# Fitting an antibody to a greasy helical patch with a charged rim

A binding site that mixes grease with charge poses a chemical problem. Covering nonpolar side chains is generally favorable, but stripping water from nearby charges is costly unless they receive new partners. The target here, a DUF4911 domain-containing protein from Desulfuromonadia, presents such a site: a largely helical surface of aromatic and aliphatic residues, bordered by several acids and an arginine.

Target sequence: MIEQGEITRYFQLERRDLVYLKFIVEAYEGLATLSTADRERGIVVISYHRHFAEDLDALLTALGTEIALQEVTGMENLLHA

The starting binder, an antibody Fv: VH: QVQLQESGPGLVKPSETLSLTCTVSGFSIENHFWHWVRQAPGKGLEWLGVILPRGVTFYNTPFTSRLTISVDTSKNQFSLKLSSVTAADTAVYYCARSSRLALLHWGQGTLVTVSS VL: EIVLTQSPDFQSVTPKEKVTITCRASQSVLGYLHWYQQKPDQSPKLLIKHASTLLSGIPSRFSGSGSGTDFTLTINSLEAEDAATYYCQQSLLIPSTFGQGTKLEIK

The two are predicted to dock like this:
Amino acid sequence: MIEQGEITRYFQLERRDLVYLKFIVEAYEGLATLSTADRERGIVVISYHRHFAEDLDALLTALGTEIALQEVTGMENLLHA
Amino acid sequence: QVQLQESGPGLVKPSETLSLTCTVSGFSIENHFWHWVRQAPGKGLEWLGVILPRGVTFYNTPFTSRLTISVDTSKNQFSLKLSSVTAADTAVYYCARSSRLALLHWGQGTLVTVSS
Amino acid sequence: EIVLTQSPDFQSVTPKEKVTITCRASQSVLGYLHWYQQKPDQSPKLLIKHASTLLSGIPSRFSGSGSGTDFTLTINSLEAEDAATYYCQQSLLIPSTFGQGTKLEIK
């Protein structure tokens, strides 16, 4: 089964900010799914349908002024290993 | 370079709606978190609420039924409306922008008096 | 709602002495605790973010410490210009809340 339109992005942030990030993302019900890929390194996974890409991009830009979010590329290969 | 300026009527009658606007310069309003804070004369600071991108708002519990925060992107402004005001709503109202979760940029504040 | 309780409410202090203000949270705020100074007829001014990070332009006599529920703002060698009201604020949970304030006056 192929899930079309699903986008997955990885971010690194300070571990103390994980609580805040989760709280804010959950307030946008239905926008995205947040999960923790590596709690010690502060790596999270944000998954969303491309239909919501503009809304998510606006949120992530604003969140970048509140918490230090750094997008991490290449993480999807680790999920298949 | 970032400047926030509150504006609106300084006197509001009881039971009416208090309406304030914060004009922002130096930043585009669309990609930041914008707050309202108030301070009754001689009292402490009270956080009222915040608006996030695409109109998501969080309000302090006592105000959830009376408070509306909104953005006008074309004017680079965000606004506060507080309905059914009483003398207890007399305060200096501040708009603010957060950075790193702290309220870094503040307007100068505007006093609103609720009186007949 | 997280309640922040500051101590003392008021203190009259002698210049050049050390001043300590405390802020106790009703539950852990992890480190999402900020300190503001407000002088008469002025907007609040951010002094310290995240418990201990001093903002640029703030004199080094100000410092902050603590984590979890117990936080301290310290002014080493108080100056006359430090007469103001000081507030702590937590930003971990909505609603964000402030302490009731601590007013410092010069003896």

All structures and binding effects described here are computed estimates that only experiments could confirm. Residues are numbered sequentially along each chain, without an antibody numbering scheme. Binder residues are marked heavy or light, and all others belong to the target. Each round mutates the working design, meaning the best one so far, and is judged against it.

## Round 1

What does heavy p.Pro53Leu + p.Arg54His do in CDR-H2?

The pair is predicted to impair binding severely and is dropped. Heavy Pro53 lies against target Ala58 and Ala62, with its backbone hydrogen-bonded to Tyr28, while heavy Arg54 forms a salt bridge with Asp55. The variant cannot be placed reliably on the target. Losing proline's rigidity may unsettle the loop, but the two effects cannot be separated.

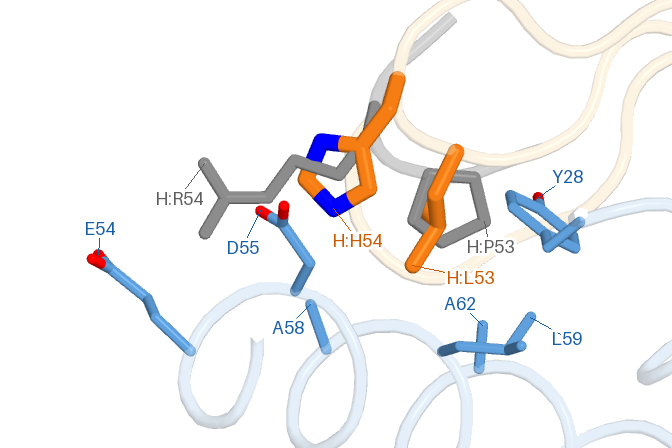
Heavy p.Pro53Leu + p.Arg54His, with old side chains in gray, new ones in orange, and target residues including Tyr28, Asp55, Ala58 and Ala62 in blue. Each close-up shows one of several predicted models, with close polar atoms joined by dashes; the description keeps to bonds found in a majority of the models.

## Round 2

How does heavy p.Ser98Lys fare in CDR-H3?

This variant is a far poorer predicted binder, so serine stays. Heavy Ser98 hydrogen-bonds to target Glu66, and with lysine no dependable binding arrangement emerges. A positive charge might seem a natural partner for glutamate, but lysine is probably too long for a spot that a small hydroxyl fits.

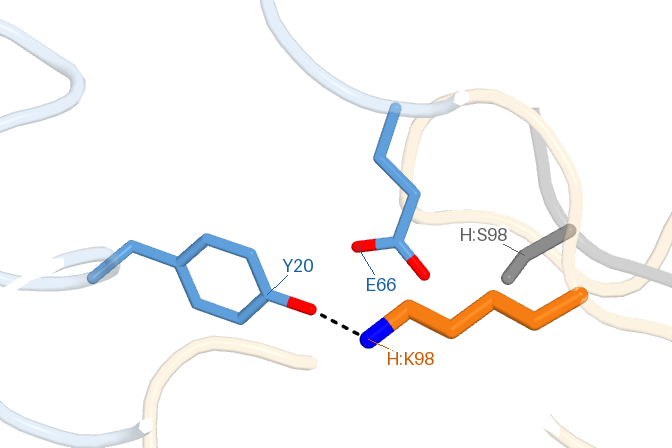
Heavy p.Ser98Lys beside target Tyr20 and Glu66.

## Round 3

What follows from light p.Tyr32Met in CDR-L1?

The antibody is predicted to bind much more weakly, and tyrosine is retained. Light Tyr32 rests against target Arg16 and Asp17, hydrogen-bonding to both backbones and to the aspartate side chain. The variant's placement is uncertain, but methionine's inability to donate a side-chain hydrogen bond is a plausible cause.

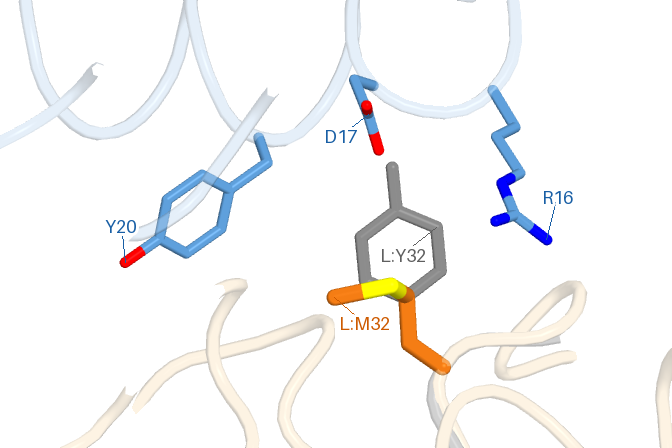
Light p.Tyr32Met, overlaid on the earlier design's pose, with target Arg16, Asp17 and Tyr20.

## Round 4

How does heavy p.Arg54Leu compare with the working design?

It is predicted to bind more tightly and becomes the working design. The salt bridge to target Asp55 disappears, but leucine still touches that residue and also meets Tyr28. Nonpolar contact with the ring may be worth more than the ion pair, since salt bridges exposed to water often contribute little.

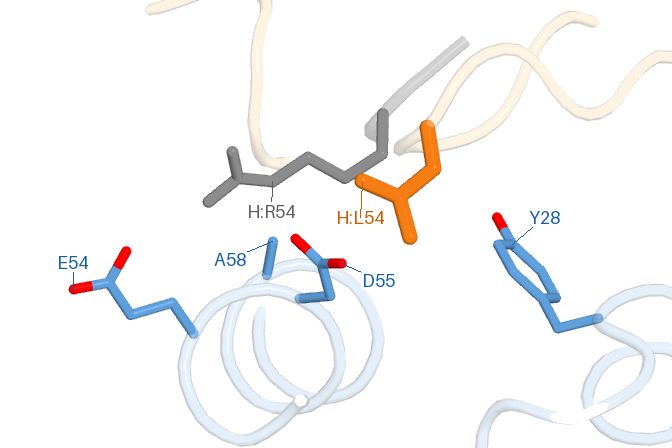
Heavy p.Arg54Leu among target Tyr28, Glu54, Asp55 and Ala58.

## Round 5

What happens when CDR-H3 receives heavy p.Ser98Asn + p.Leu101His?

Predicted binding weakens sharply, and neither mutation is kept. Both original residues hydrogen-bond to target Glu66, heavy Leu101 through its backbone, and the leucine also lies against Tyr20, Glu66 and Ile67. The variant yields no trustworthy complex. Either replacement could disturb the fit around the glutamate.

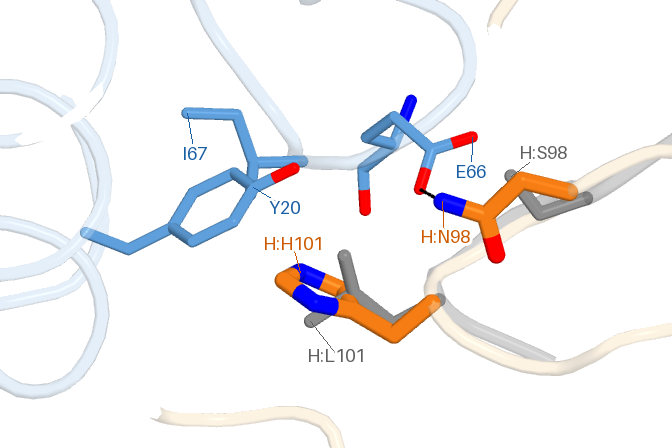
Heavy p.Ser98Asn + p.Leu101His with target Tyr20, Glu66 and Ile67.

## Round 6

What is the effect of heavy p.Pro53Ile + light p.Leu92Val?

The result is a poorer predicted binder and is set aside. Heavy Ile53 preserves proline's contacts with target Tyr28, Ala58, Leu59 and Ala62, while light position 92, in CDR-L3, goes from grazing Tyr20 to grazing Val19. Elsewhere, heavy Phe33 loses Ala62 and heavy Phe58 loses Ile24, although other contacts form. This reshuffling offers no clear explanation.

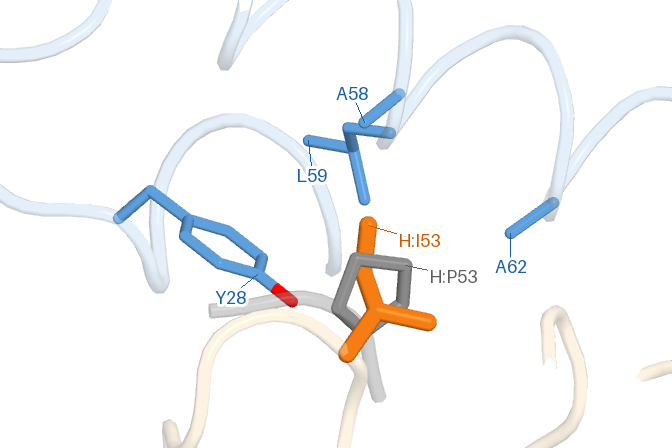
Heavy p.Pro53Ile facing target Tyr28, Ala58, Leu59 and Ala62.

## Round 7

Where does light p.Ser91Val, in CDR-L3, leave the design?

The mutation is predicted to impair binding, so it is not adopted. Serine and valine alike only brush target Tyr20, and the contacts do not account for the difference. A branched, nonpolar side chain might fit less well within the antibody itself.

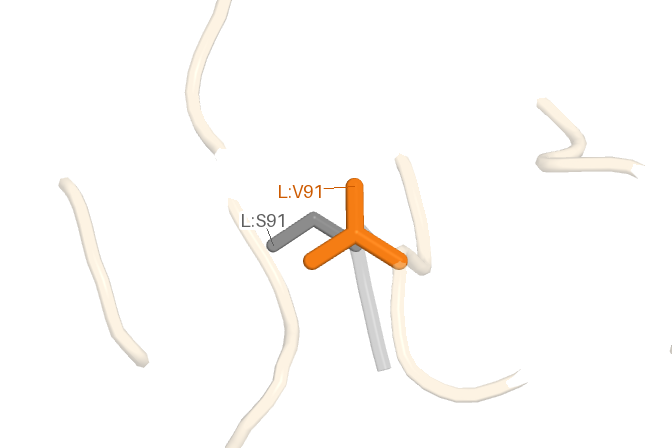
Light p.Ser91Val, with no target residue near enough to be drawn.

## Round 8

What comes of heavy p.Leu54Gly + light p.Ile94Pro?

The variant is predicted to bind far more tightly, and both mutations are carried forward. Heavy Gly54 gives up leucine's contact with target Tyr28 and scarcely reaches Asp55, while light Pro94 sits against Phe23 as isoleucine did. The gains appear elsewhere: light Leu93 settles onto Val19 and Tyr20, and heavy Phe33 reaches Leu59, though heavy Leu52 loses Tyr28.

Glycine permits unusual backbone angles and proline restricts them, so the loops may now present their other side chains better. Neither mutation can be credited alone.

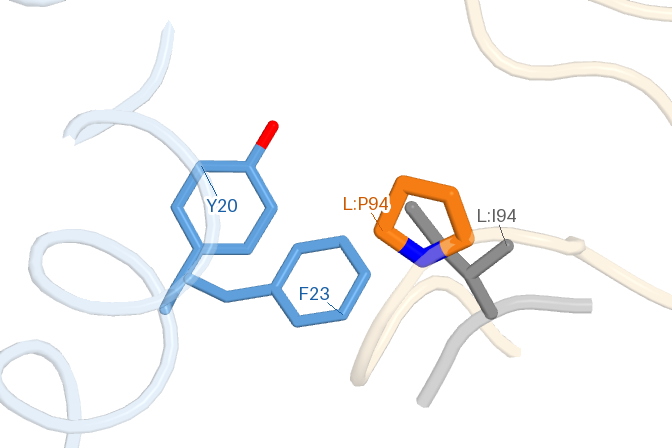
Light p.Ile94Pro next to target Tyr20 and Phe23.

## Round 9

How does the design respond to heavy p.Arg100Ser + p.Leu101Arg?

It becomes a better predicted binder, and the pair joins the working design. Heavy Ser100 keeps the backbone-to-backbone hydrogen bond with target Thr65 while removing a positive charge near Arg16. Heavy Arg101 retains leucine's contacts with Tyr20, Glu66 and Ile67 and adds a salt bridge to Asp17.

Arginine's hydrocarbon stem can stand in for leucine while its tip reaches an acid. Moving the charge one position along plausibly suits this surface, although each mutation's share is unknown.

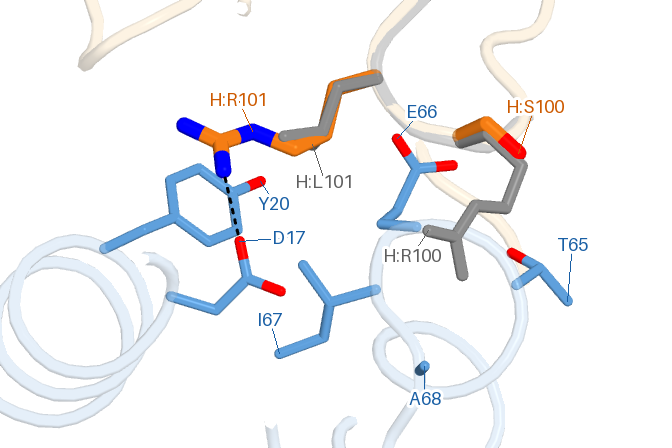
Heavy p.Arg100Ser + p.Leu101Arg with target Asp17, Tyr20, Thr65, Glu66 and Ile67.

## Round 10

What does heavy p.Asn31Leu + p.Arg101Trp change?

Together they are predicted to impair binding greatly, and both are discarded. Heavy Asn31, in CDR-H1, had touched target Thr61, and heavy Arg101 had paired with Asp17. Tryptophan cannot form that salt bridge, and its rigid rings may crowd Tyr20 and Ile67. The variant's position is too uncertain to check this, and the leucine may also contribute.

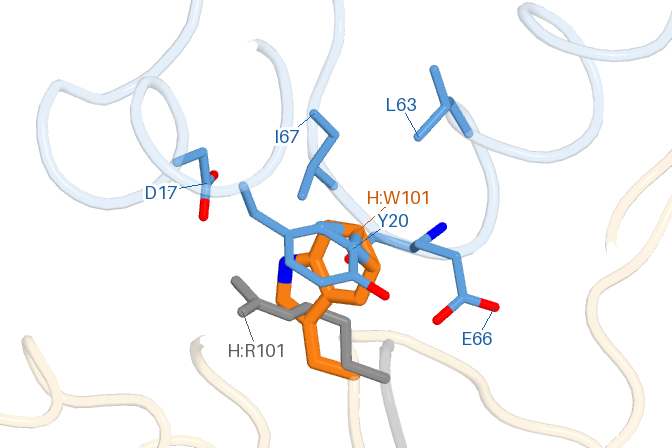
Heavy p.Arg101Trp among target Asp17, Tyr20, Leu63, Glu66 and Ile67.

## Round 11

How does light p.Tyr32Arg perform?

Predicted binding is about the same, and the working design keeps tyrosine. Arginine still lies against target Arg16 and exchanges tyrosine's hydrogen bonds for a salt bridge to Asp17. Repulsion from Arg16 may offset that attraction. Unlike methionine, both tyrosine and arginine offer the aspartate a hydrogen-bond donor, which may be what this position needs.

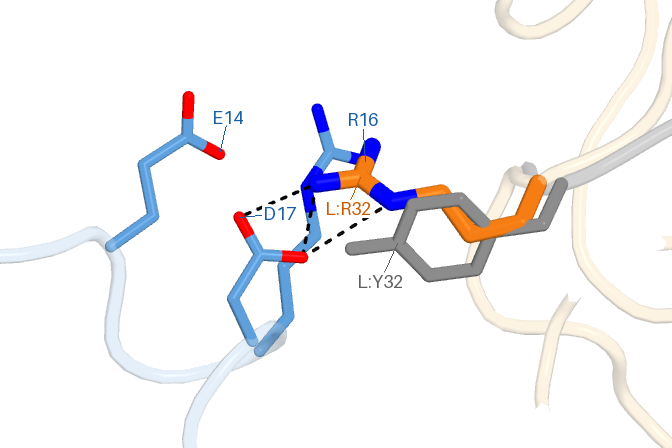
Light p.Tyr32Arg near target Glu14, Arg16 and Asp17.

## Round 12

What results from heavy p.Leu52Met in CDR-H2?

The variant is a comparable predicted binder, and leucine remains. Heavy Leu52 contacts target Ile24 and Tyr28 in the working design. Methionine holds only Ile24, but heavy Val56 picks up Ala27, so one small nonpolar contact may compensate for another.

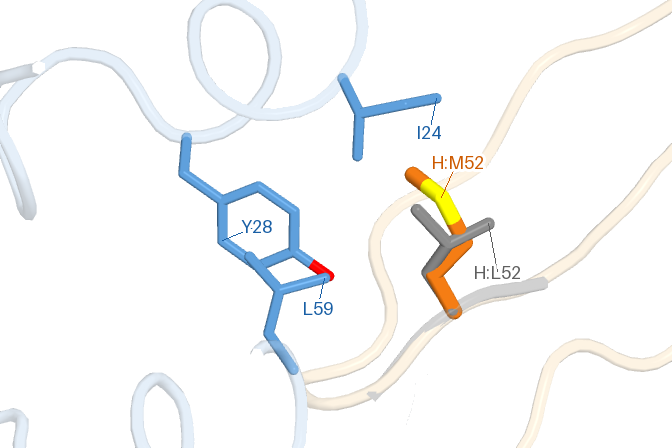
Heavy p.Leu52Met beside target Ile24, Tyr28 and Leu59.

## Round 13

How does heavy p.Val56Leu + p.Ser100Arg turn out?

This version is predicted to bind more weakly and is not kept. Locally, contacts increase: heavy Leu56, in CDR-H2, touches target Ala27 as well as Tyr28, and heavy Arg100 adds a hydrogen bond to the Ile67 backbone. However, heavy Phe33 loses Leu59, and heavy Arg101 loses its backbone hydrogen bond to Glu66. The larger side chains may make their contacts at the expense of the overall fit.

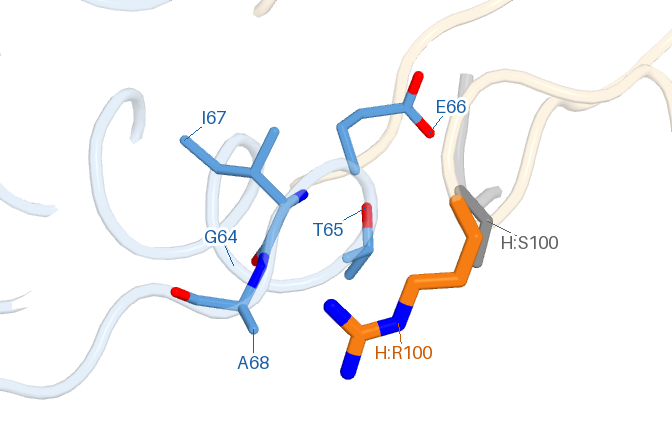
Heavy p.Ser100Arg along the target stretch from Gly64 to Ala68.

## Round 14

What happens with heavy p.Leu52Phe?

Phenylalanine makes a poorer predicted binder, leaving the working design unchanged. Like leucine, it meets target Ile24 and Tyr28, but heavy Phe58 loses Ile24 and heavy Phe33 loses Leu59. The backbone hydrogen bond to Glu66 also passes from heavy Arg101 to heavy Ser99. Since flexible methionine is tolerated, the broad ring probably displaces its neighbors.

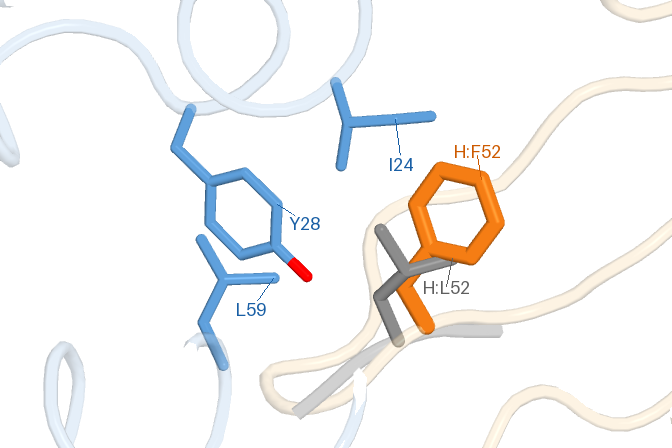
Heavy p.Leu52Phe with target Ile24, Tyr28 and Leu59.

## Round 15

What is the outcome of heavy p.Pro53Trp + p.Gly54Asn?

Binding is predicted to be far weaker, and the pair is dropped. Heavy Trp53 still covers target Ala58, Leu59 and Ala62 but lacks the backbone hydrogen bond to Tyr28, which heavy Asn54 now touches. Heavy Phe33 loses Leu59, and the heavy Arg101 backbone releases Glu66. A bulky indole could push the loop out of place, though losing glycine may matter too.

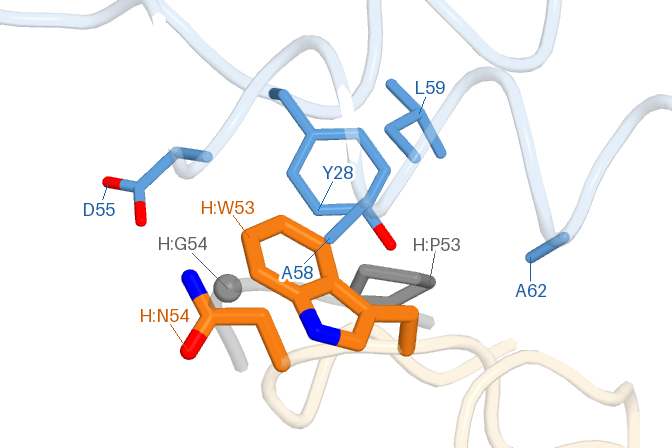
Heavy p.Pro53Trp + p.Gly54Asn facing target Tyr28, Asp55, Ala58, Leu59 and Ala62.

## Round 16

What do the charge changes in heavy p.Glu30Arg + p.Ser99Asp do?

They leave predicted binding essentially unchanged and are not carried forward. In CDR-H1, heavy Glu30 only skims target Ala58, whereas arginine forms a salt bridge with target Glu54. Heavy position 99 stays at the fringe of Thr65 and Glu66. The new ion pair may be worth little, or an aspartate near Glu66 may cancel its benefit.

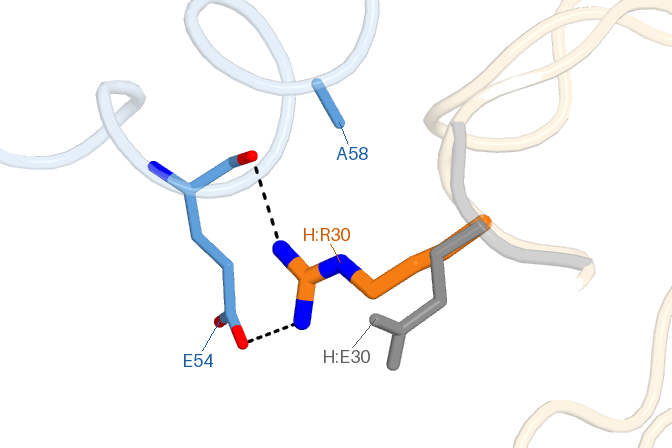
Heavy p.Glu30Arg near target Glu54 and Ala58.

## Round 17

How does heavy p.Ser98Asp + light p.Tyr32Asn compare?

It is a much poorer predicted binder and is set aside. Heavy Asp98 replaces serine's hydrogen bond with a negative charge pressed against target Glu66. Light Asn32, apparently too short to reach Arg16 and Asp17, makes no lasting target contact. Both changes look unfavorable, but their separate costs are unknown.

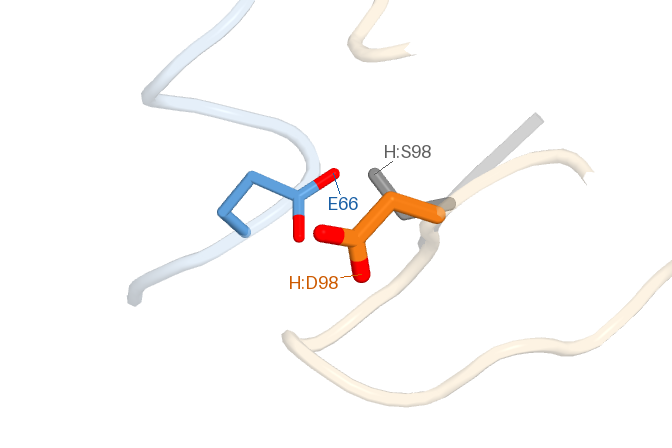
Heavy p.Ser98Asp beside target Glu66.

## Round 18

What effect does heavy p.Gly54Lys have?

The variant is predicted to bind about as tightly, so glycine stays. Where glycine hardly reached the target, lysine forms salt bridges with target Glu54 and Asp55. Meanwhile, heavy Phe33 loses Leu59 and heavy Arg101 loses Ile67. As with the original arginine, pairing charges at this edge seems to bring little net benefit.

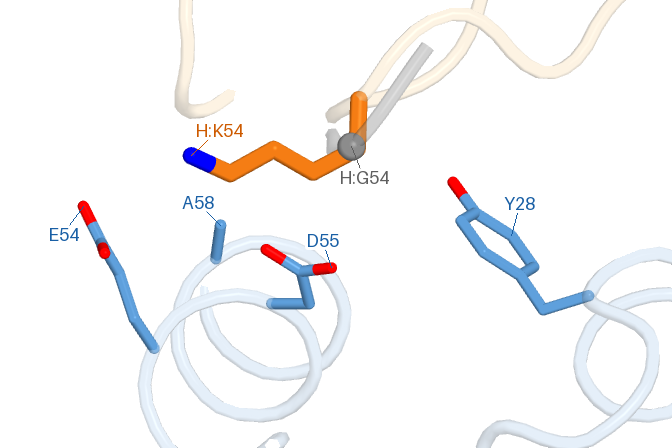
Heavy p.Gly54Lys among target Tyr28, Glu54, Asp55 and Ala58.

## The final design

The best design overall is the one from round 9: VH: QVQLQESGPGLVKPSETLSLTCTVSGFSIENHFWHWVRQAPGKGLEWLGVILPGGVTFYNTPFTSRLTISVDTSKNQFSLKLSSVTAADTAVYYCARSSSRALLHWGQGTLVTVSS VL: EIVLTQSPDFQSVTPKEKVTITCRASQSVLGYLHWYQQKPDQSPKLLIKHASTLLSGIPSRFSGSGSGTDFTLTINSLEAEDAATYYCQQSLLPPSTFGQGTKLEIK

It differs from the start by heavy p.Arg54Gly + p.Arg100Ser + p.Leu101Arg and light p.Ile94Pro. It is predicted to bind far more tightly than the starting antibody, and its interface is modelled with confidence.

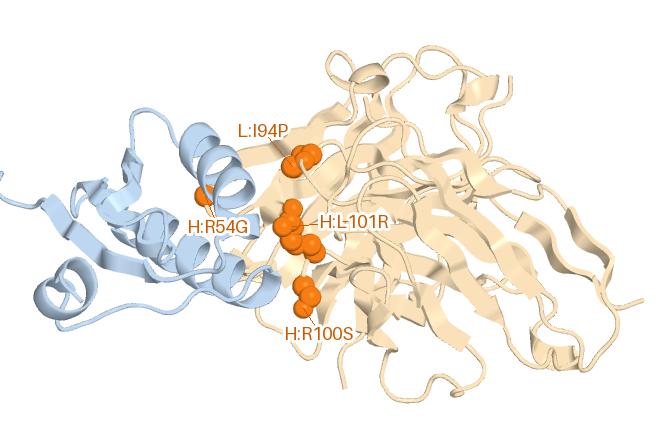
The whole final complex, with the target in pale blue, the binder in pale orange, and side chains that differ from the start as orange spheres.

## What this target wants from a binder

The predictions favor closely fitted nonpolar side chains over the helices. Heavy Phe33 and Pro53 cover the region around target Leu59 and Ala62, while heavy Leu52, Val56 and Phe58 together cover Phe23, Ile24, Ala27 and Tyr28. Light Leu93 and Pro94 share Phe23, with the leucine extending to Val19 and Tyr20. Heavy position 52 accepts leucine or methionine. Light Pro94 and heavy Gly54 are favored as a pair, possibly for their effect on loop shape.

Among the polar residues, target Glu66 and Asp17 appear to matter most. The favored partners for Glu66 are a small hydroxyl at heavy position 98 and the backbone of heavy position 101. For Asp17, they are a far-reaching hydrogen-bond donor at light position 32, either tyrosine or arginine, and heavy Arg101 accompanied by heavy Ser100.

The predictions argue against larger or charged residues at heavy position 98, phenylalanine at heavy position 52, methionine at light position 32 and valine at light position 91. Every variant replacing heavy Pro53 or placing a ring at heavy position 101 also fares worse, though always alongside a second mutation. Salt bridges to target Glu54 and Asp55 bring no evident predicted gain, so a new contact is best judged by what happens to the rest of the interface when it forms.